Student: The target is a nuclear transport factor 2 family protein from a Dehalococcoidia bacterium.

Target sequence: MGVKPPTLEEHLEIEAIKQLRVLYSQLFDGLRTDEMAMLFTEDAVCEFSDDLPYGDWVGRDEIREQYRKVAGNASRPFSFMHATTNGWVQLTGPDSATGSWFLLDLGLGDNPNPVGLLGVYNDVYKKVDGEWFIHRTRIDHIWTQGSAGGG

Starting minibinder: MEIKAAVKVKPLPGGWVRVTRYVYVYRDDVTTDYLRIRNIPASERDRVKAEAEREKDAIVAAVRRQ

Modelled complex:
Amino acid sequence: MGVKPPTLEEHLEIEAIKQLRVLYSQLFDGLRTDEMAMLFTEDAVCEFSDDLPYGDWVGRDEIREQYRKVAGNASRPFSFMHATTNGWVQLTGPDSATGSWFLLDLGLGDNPNPVGLLGVYNDVYKKVDGEWFIHRTRIDHIWTQGSAGGG
Amino acid sequence: MEIKAAVKVKPLPGGWVRVTRYVYVYRDDVTTDYLRIRNIPASERDRVKAEAEREKDAIVAAVRRQ
């Protein structure tokens, strides 16, 4: 399988979609979780593996509350960083797309190894009124370093 | 305060296993997640699972003392 060059229009759409993942990390790591939630459609779903305790987060309002609770004890912006890379975005229709991203979750305080999590995001995107949103996302946790300070 | 804690073991291809240990704590409107995921040879499954169970119990006990 080769890689076909996109048209200019396709390129612009793909770049707009990639900005969602850029903003997702910038806003969460910057402790701007209310703004981060607006990157999701109103009826969006965040999924997790069933071997983890999170359950699915359904709808923008629940997603907002869950991310606020997760960020809740952070004392300053960018004390952790969700570095995403190797984004693979595929347009699946004029208003739909999928994406896959590598995640490195960084920032272990005094731990000399800052990589706490290796993961993969698998996303479905939807264009609504000319703007792209995350409509469904699943994070697969591949490996974690362990508990803070020791693991 | 709400605590969910478990050790999960999932086989992987090639004679490996994934051992997931979590302690998920919701307290004072904040979620804290003590998550450790290891991918190990299947021959080490029982030893690593037992270690993960002890770690889980220790974390739960420490959280409850706070």

All structures and binding effects here are computed, and would need experiments to confirm them.

What happens with Leu35Gln? The binder's Leu35, in strand 4, rests against target Leu52, His141 and Thr144.

Tutor: This candidate comes out far behind in the prediction, with no reliable bound arrangement. A polar amide probably suits that patch less well than leucine's hydrocarbon.

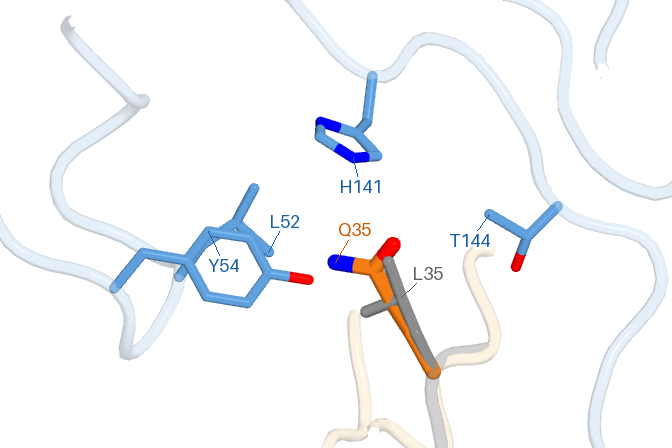
Leu35Gln is overlaid on the earlier pose, with the old side chain gray, the new one orange, and target Leu52, Tyr54, His141 and Thr144 blue. Each close-up shows one of several predicted models, with close polar atoms joined by dashes; the text follows the consensus of the predictions, so the two can differ.

Student: In strand 3, binder Arg18 hydrogen-bonds to the backbone of target His141. What about Arg18Asn?

Tutor: It is predicted to bind much worse, and its placement becomes uncertain. Asparagine may be too short to reach that backbone.

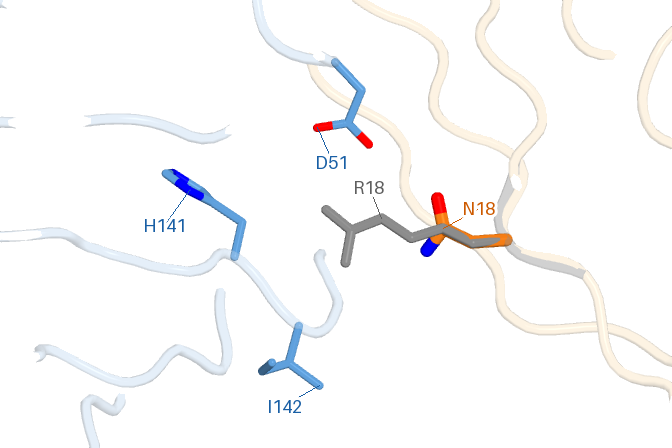
Arg18Asn is overlaid on the earlier pose beside target Asp51, His141 and Ile142.

Student: And Arg18Leu, at the same position?

Tutor: The modelled interaction gets weaker. Leucine makes no consistent target contact, and binder Asn39 loses its hydrogen bond to the backbone of target Ile142. This site seems to favor a long hydrogen-bond donor.

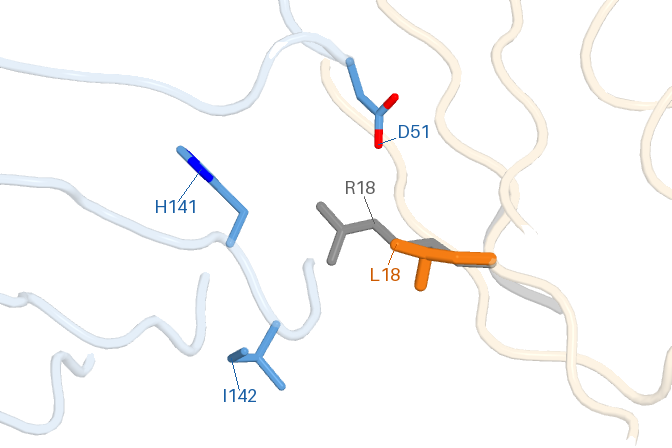
Arg18Leu appears with target Asp51, His141 and Ile142.

Student: Also in strand 3, binder Tyr22 lies against target Leu52 and Pro53, and binder Tyr26 against target Lys69. How does Tyr22Leu with Tyr26Arg fare?

Tutor: The pair is predicted to be very damaging, leaving no convincing complex. Arginine could repel Lys69, though either substitution may be responsible.

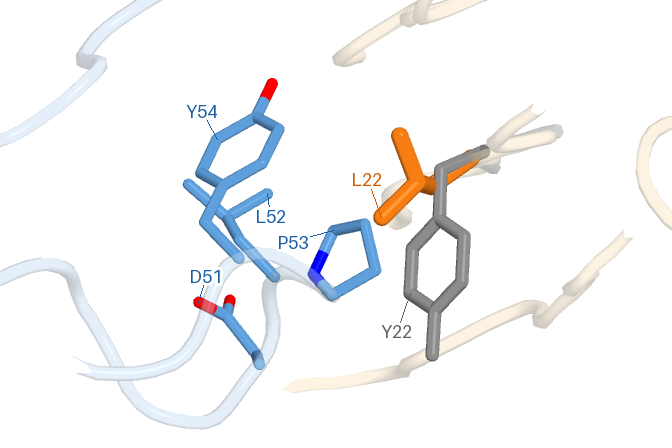
Tyr22Leu is placed on the earlier pose near target Leu52, Pro53 and Tyr54.

Student: What about Arg21Thr with Ile37Asp? Binder Arg21 only grazes target Ser147, while Ile37, in strand 4, nestles against target His141, Trp143 and Thr144.

Tutor: Together they are expected to reduce affinity sharply, and no dependable binding mode emerges. Burying a charge where isoleucine sat is the likelier cause, but it isn't isolated here.

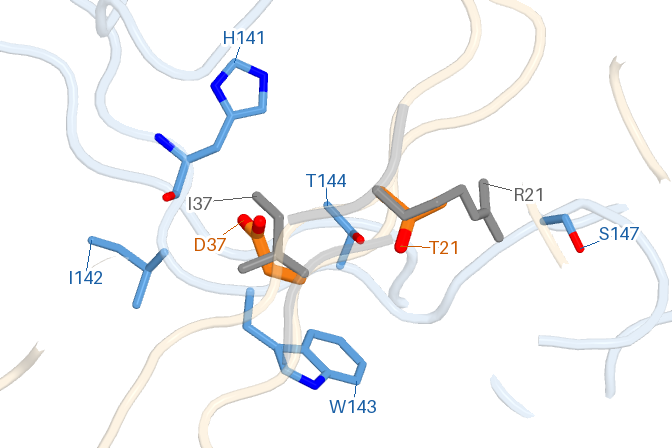
Ile37Asp and Arg21Thr are overlaid on the earlier pose with target His141, Trp143, Thr144 and Ser147.

Student: Suppose Tyr22His alone changes the ring that meets target Leu52 and Pro53?

Tutor: That falls far behind in the prediction, with no settled position on the target. The more polar histidine may be a poor partner for those nonpolar residues.

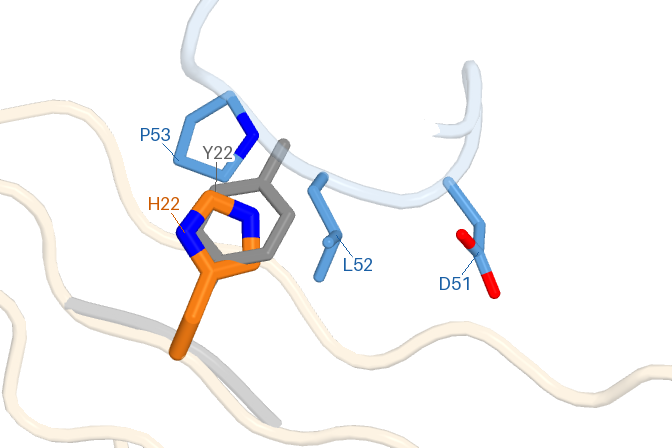
Tyr22His is placed on the earlier pose beside target Asp51, Leu52 and Pro53.

Student: Binder Thr31, in strand 4, leans on target Lys69, and their backbones share a hydrogen bond. What does Thr31Asp do?

Tutor: The modelled interaction gets much weaker, and the complex is poorly defined. Despite the nearby lysine, aspartate may lose out because it lacks threonine's branched, strand-favoring shape and is costly to shield from water.

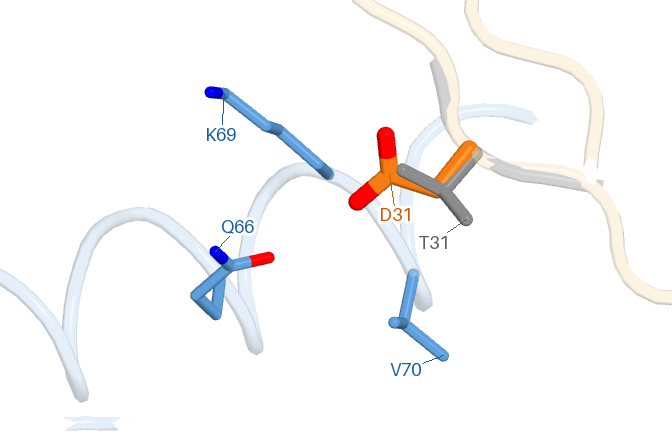
Thr31Asp is overlaid on the earlier pose near target Gln66, Lys69 and Val70.

Student: Further along that strand, binder Arg36 contacts target Gly146. How about Arg36Asn?

Tutor: It comes out ahead in the prediction and becomes the current lead. Asparagine only brushes target Thr144, Gln145 and Gly146, while binder Thr20 gains a hydrogen bond to target Asp51. The benefit may be indirect, with a smaller side chain letting the sheet settle differently.

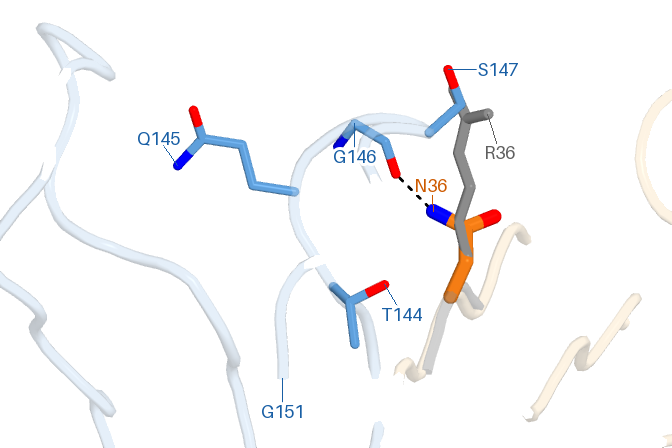
Arg36Asn appears with target Thr144, Gln145 and Gly146.

Student: From that lead, what if Asn36His replaces the lightly touching asparagine and Ile37Ser replaces the isoleucine against target His141, Trp143 and Thr144?

Tutor: The candidate is predicted to bind far worse. Histidine rests on target Gln145 and Gly146, but serine keeps only a backbone hydrogen bond to Thr144. Binder Leu35 loses contact with target His141, Arg18 loses the lead's salt bridge to target Asp51, and binder Lys10 nears the like-charged target Arg138. Lost nonpolar packing plausibly matters, though histidine could contribute.

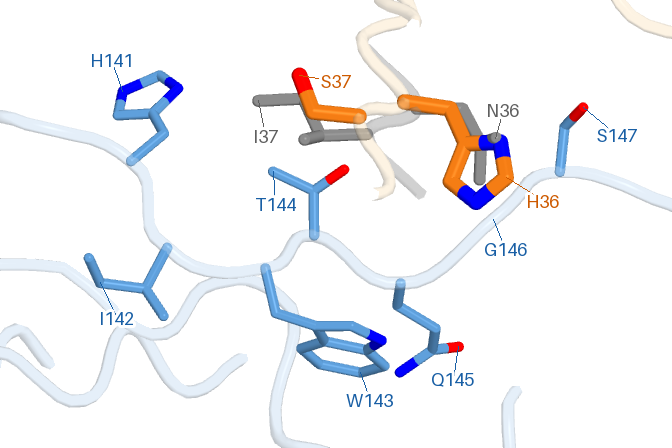
Ile37Ser and Asn36His are shown along target His141 through Ser147.

Student: Binder Tyr34, in strand 4, has no lasting target contact. What about Tyr34Ser?

Tutor: It is predicted to be highly damaging, with no trustworthy bound structure. The contacts don't explain this; tyrosine might support the binder's own fold.

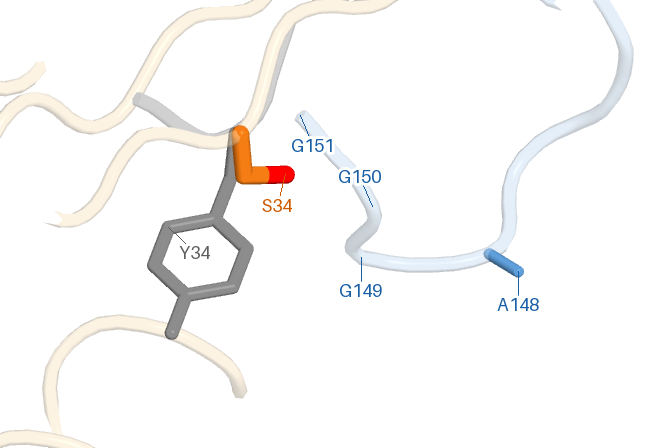
Tyr34Ser is placed on the earlier pose near target Ala148 through Gly151.

Student: And Glu55Asp, in the binder's helix, where glutamate has no regular target partner?

Tutor: That is expected to reduce affinity greatly. Aspartate has no partner either, so the interface offers no explanation. Its lower preference for helices is one possibility.

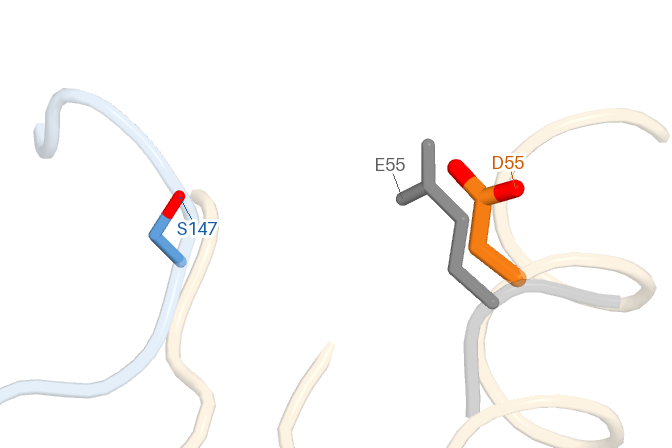
Glu55Asp is shown with target Ser147.

Student: How does Thr31Ile fare, back at the threonine that lies against target Lys69?

Tutor: The modelled interaction gets stronger, so Ile31 joins Asn36 in the current lead. It keeps the backbone hydrogen bond and packing with Lys69 and also reaches target Val70. Binder Lys4 gains a hydrogen bond to the backbone of target Pro53. Isoleucine likely helps by preserving threonine's branching while adding nonpolar surface, and aspartate offers neither.

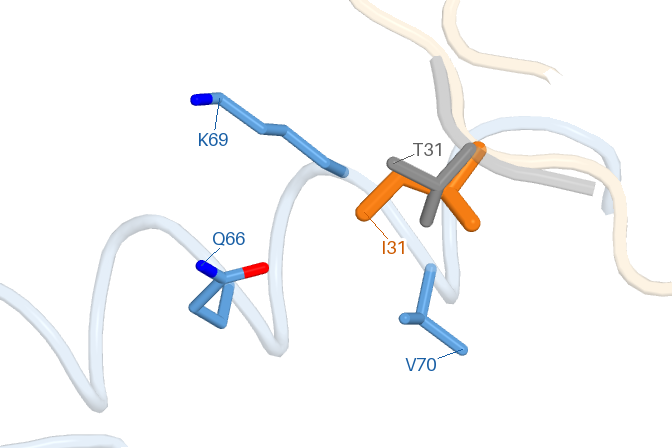
Thr31Ile appears beside target Gln66, Lys69 and Val70.

Student: Binder Asp33, in strand 4, touches target Tyr54 and hydrogen-bonds to it. What does Asp33Asn do?

Tutor: It lands far behind the current lead in the prediction. Asparagine retains both contacts, but binder Arg18 loses its links to target Asp51 and His141. The negative charge may help align the interface, although the local contacts don't show how.

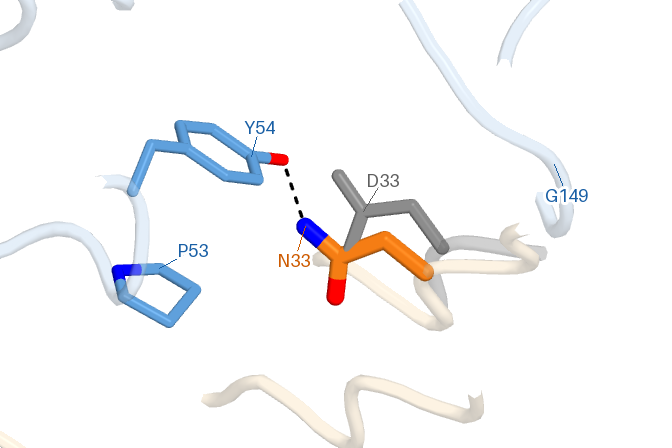
Asp33Asn is shown with target Pro53, Tyr54 and Gly149.

Student: What about Val30Asn, where the binder's strand 4 meets target Gly72 and Asn73?

Tutor: Predicted binding is much worse. Those contacts persist, and the backbone of binder Ile31 gains a hydrogen bond to Asn73. However, binder Lys4, Tyr26 and Asp29 lose interactions with target Pro53, Lys69 and Arg68, respectively. Valine may hold this end of the strand in a more suitable position.

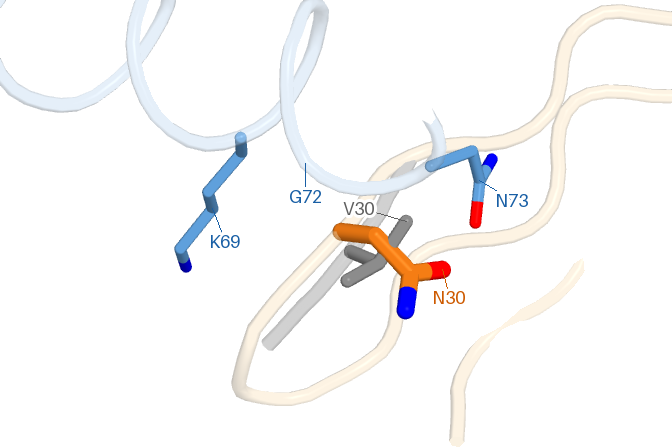
Val30Asn appears near target Lys69, Gly72 and Asn73.

Student: And Arg18Gln with Tyr26Gln? In the current lead, Arg18 engages target Asp51 and the His141 backbone, and Tyr26 rests on target Lys69.

Tutor: The pair is expected to reduce affinity. Gln18 bonds instead to the backbone of target Ile142, and Gln26 hardly reaches Lys69. Binder Lys10 picks up a salt bridge to Asp51, but binder Lys4 and Thr20 lose their hydrogen bonds. The replacement contacts apparently fall short of the originals.

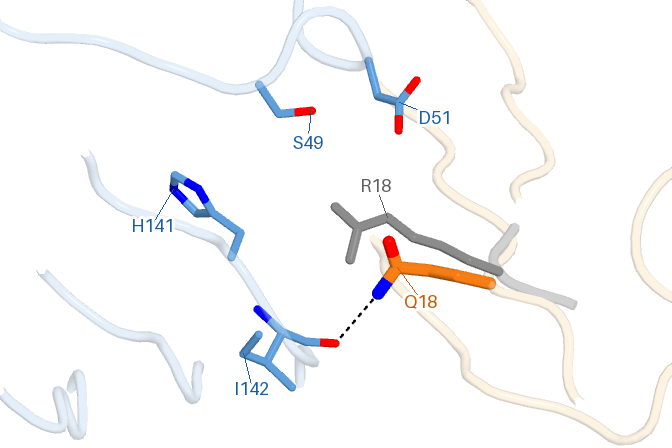
Arg18Gln is shown with target Ser49, Asp51, His141 and Ile142.

Student: What if Arg18Ile changes that same arginine while Asp33Thr changes the partner of target Tyr54?

Tutor: The modelled interaction weakens greatly, and no clear docking remains. Isoleucine cannot reproduce arginine's polar bonds, and threonine removes aspartate's charge. Both could matter, given the single substitutions at these positions.

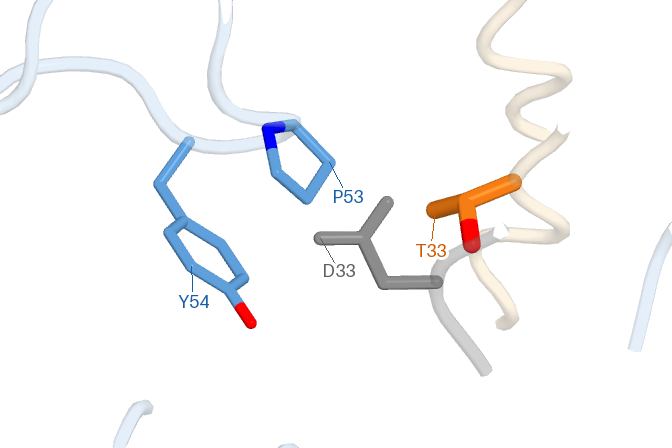
Asp33Thr appears beside target Pro53 and Tyr54.

Student: How about Tyr22Pro with Tyr26Glu, replacing the tyrosine on target Leu52 and Pro53 and the one on target Lys69?

Tutor: This combination is predicted to be advantageous and becomes the current lead. Pro22 keeps contact with Pro53, Glu26 both lies against Lys69 and forms a salt bridge with it, and binder Thr20 now packs against target Asp51. Charge pairing is a plausible reason, consistent with the poorer Arg26 and Gln26 candidates, but neither substitution can be credited alone.

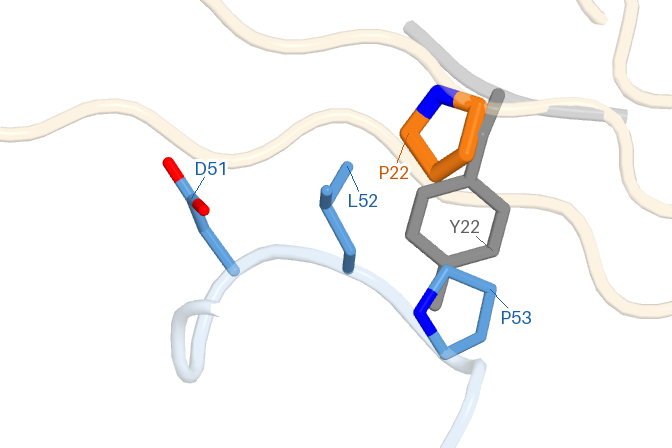
Tyr22Pro is shown with target Asp51, Leu52 and Pro53.

Student: Which candidate is best overall?

Tutor: That one, carrying Tyr22Pro, Tyr26Glu, Thr31Ile and Arg36Asn. It is predicted to bind far better than the start, and its interface is modelled with confidence.

Final sequence: MEIKAAVKVKPLPGGWVRVTRPVYVERDDVITDYLNIRNIPASERDRVKAEAEREKDAIVAAVRRQ

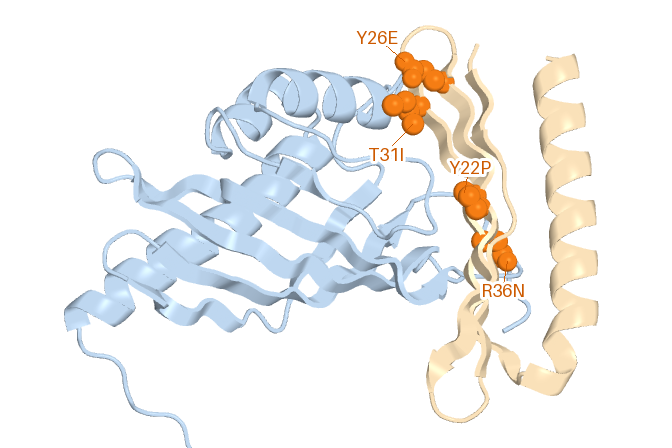
The whole final complex shows the target in pale blue and the binder in pale orange, with side chains that differ from the start as orange spheres.

Student: So what does this target want from a binder?

Tutor: The predictions favor nonpolar side chains along the binder's strand 4: Val30 against target Gly72, Ile31 against target Lys69 and Val70, and Leu35 and Ile37 on the patch formed by target His141, Trp143 and Thr144.

They also favor specific polar partners: Arg18 for target Asp51 and the His141 backbone, Thr20 for that same aspartate, and Asp33 for target Tyr54. An acidic Glu26 opposite target Lys69 is favored in combination with Pro22, and asparagine is preferred over arginine at binder position 36.

On the binder, they argue against polar replacements at 30, 35 and probably 37, aspartate at 31, histidine at 22, shortening Arg18 and neutralizing Asp33. They also favor keeping Tyr34 and Glu55, which seem to matter even without a consistent contact with the target.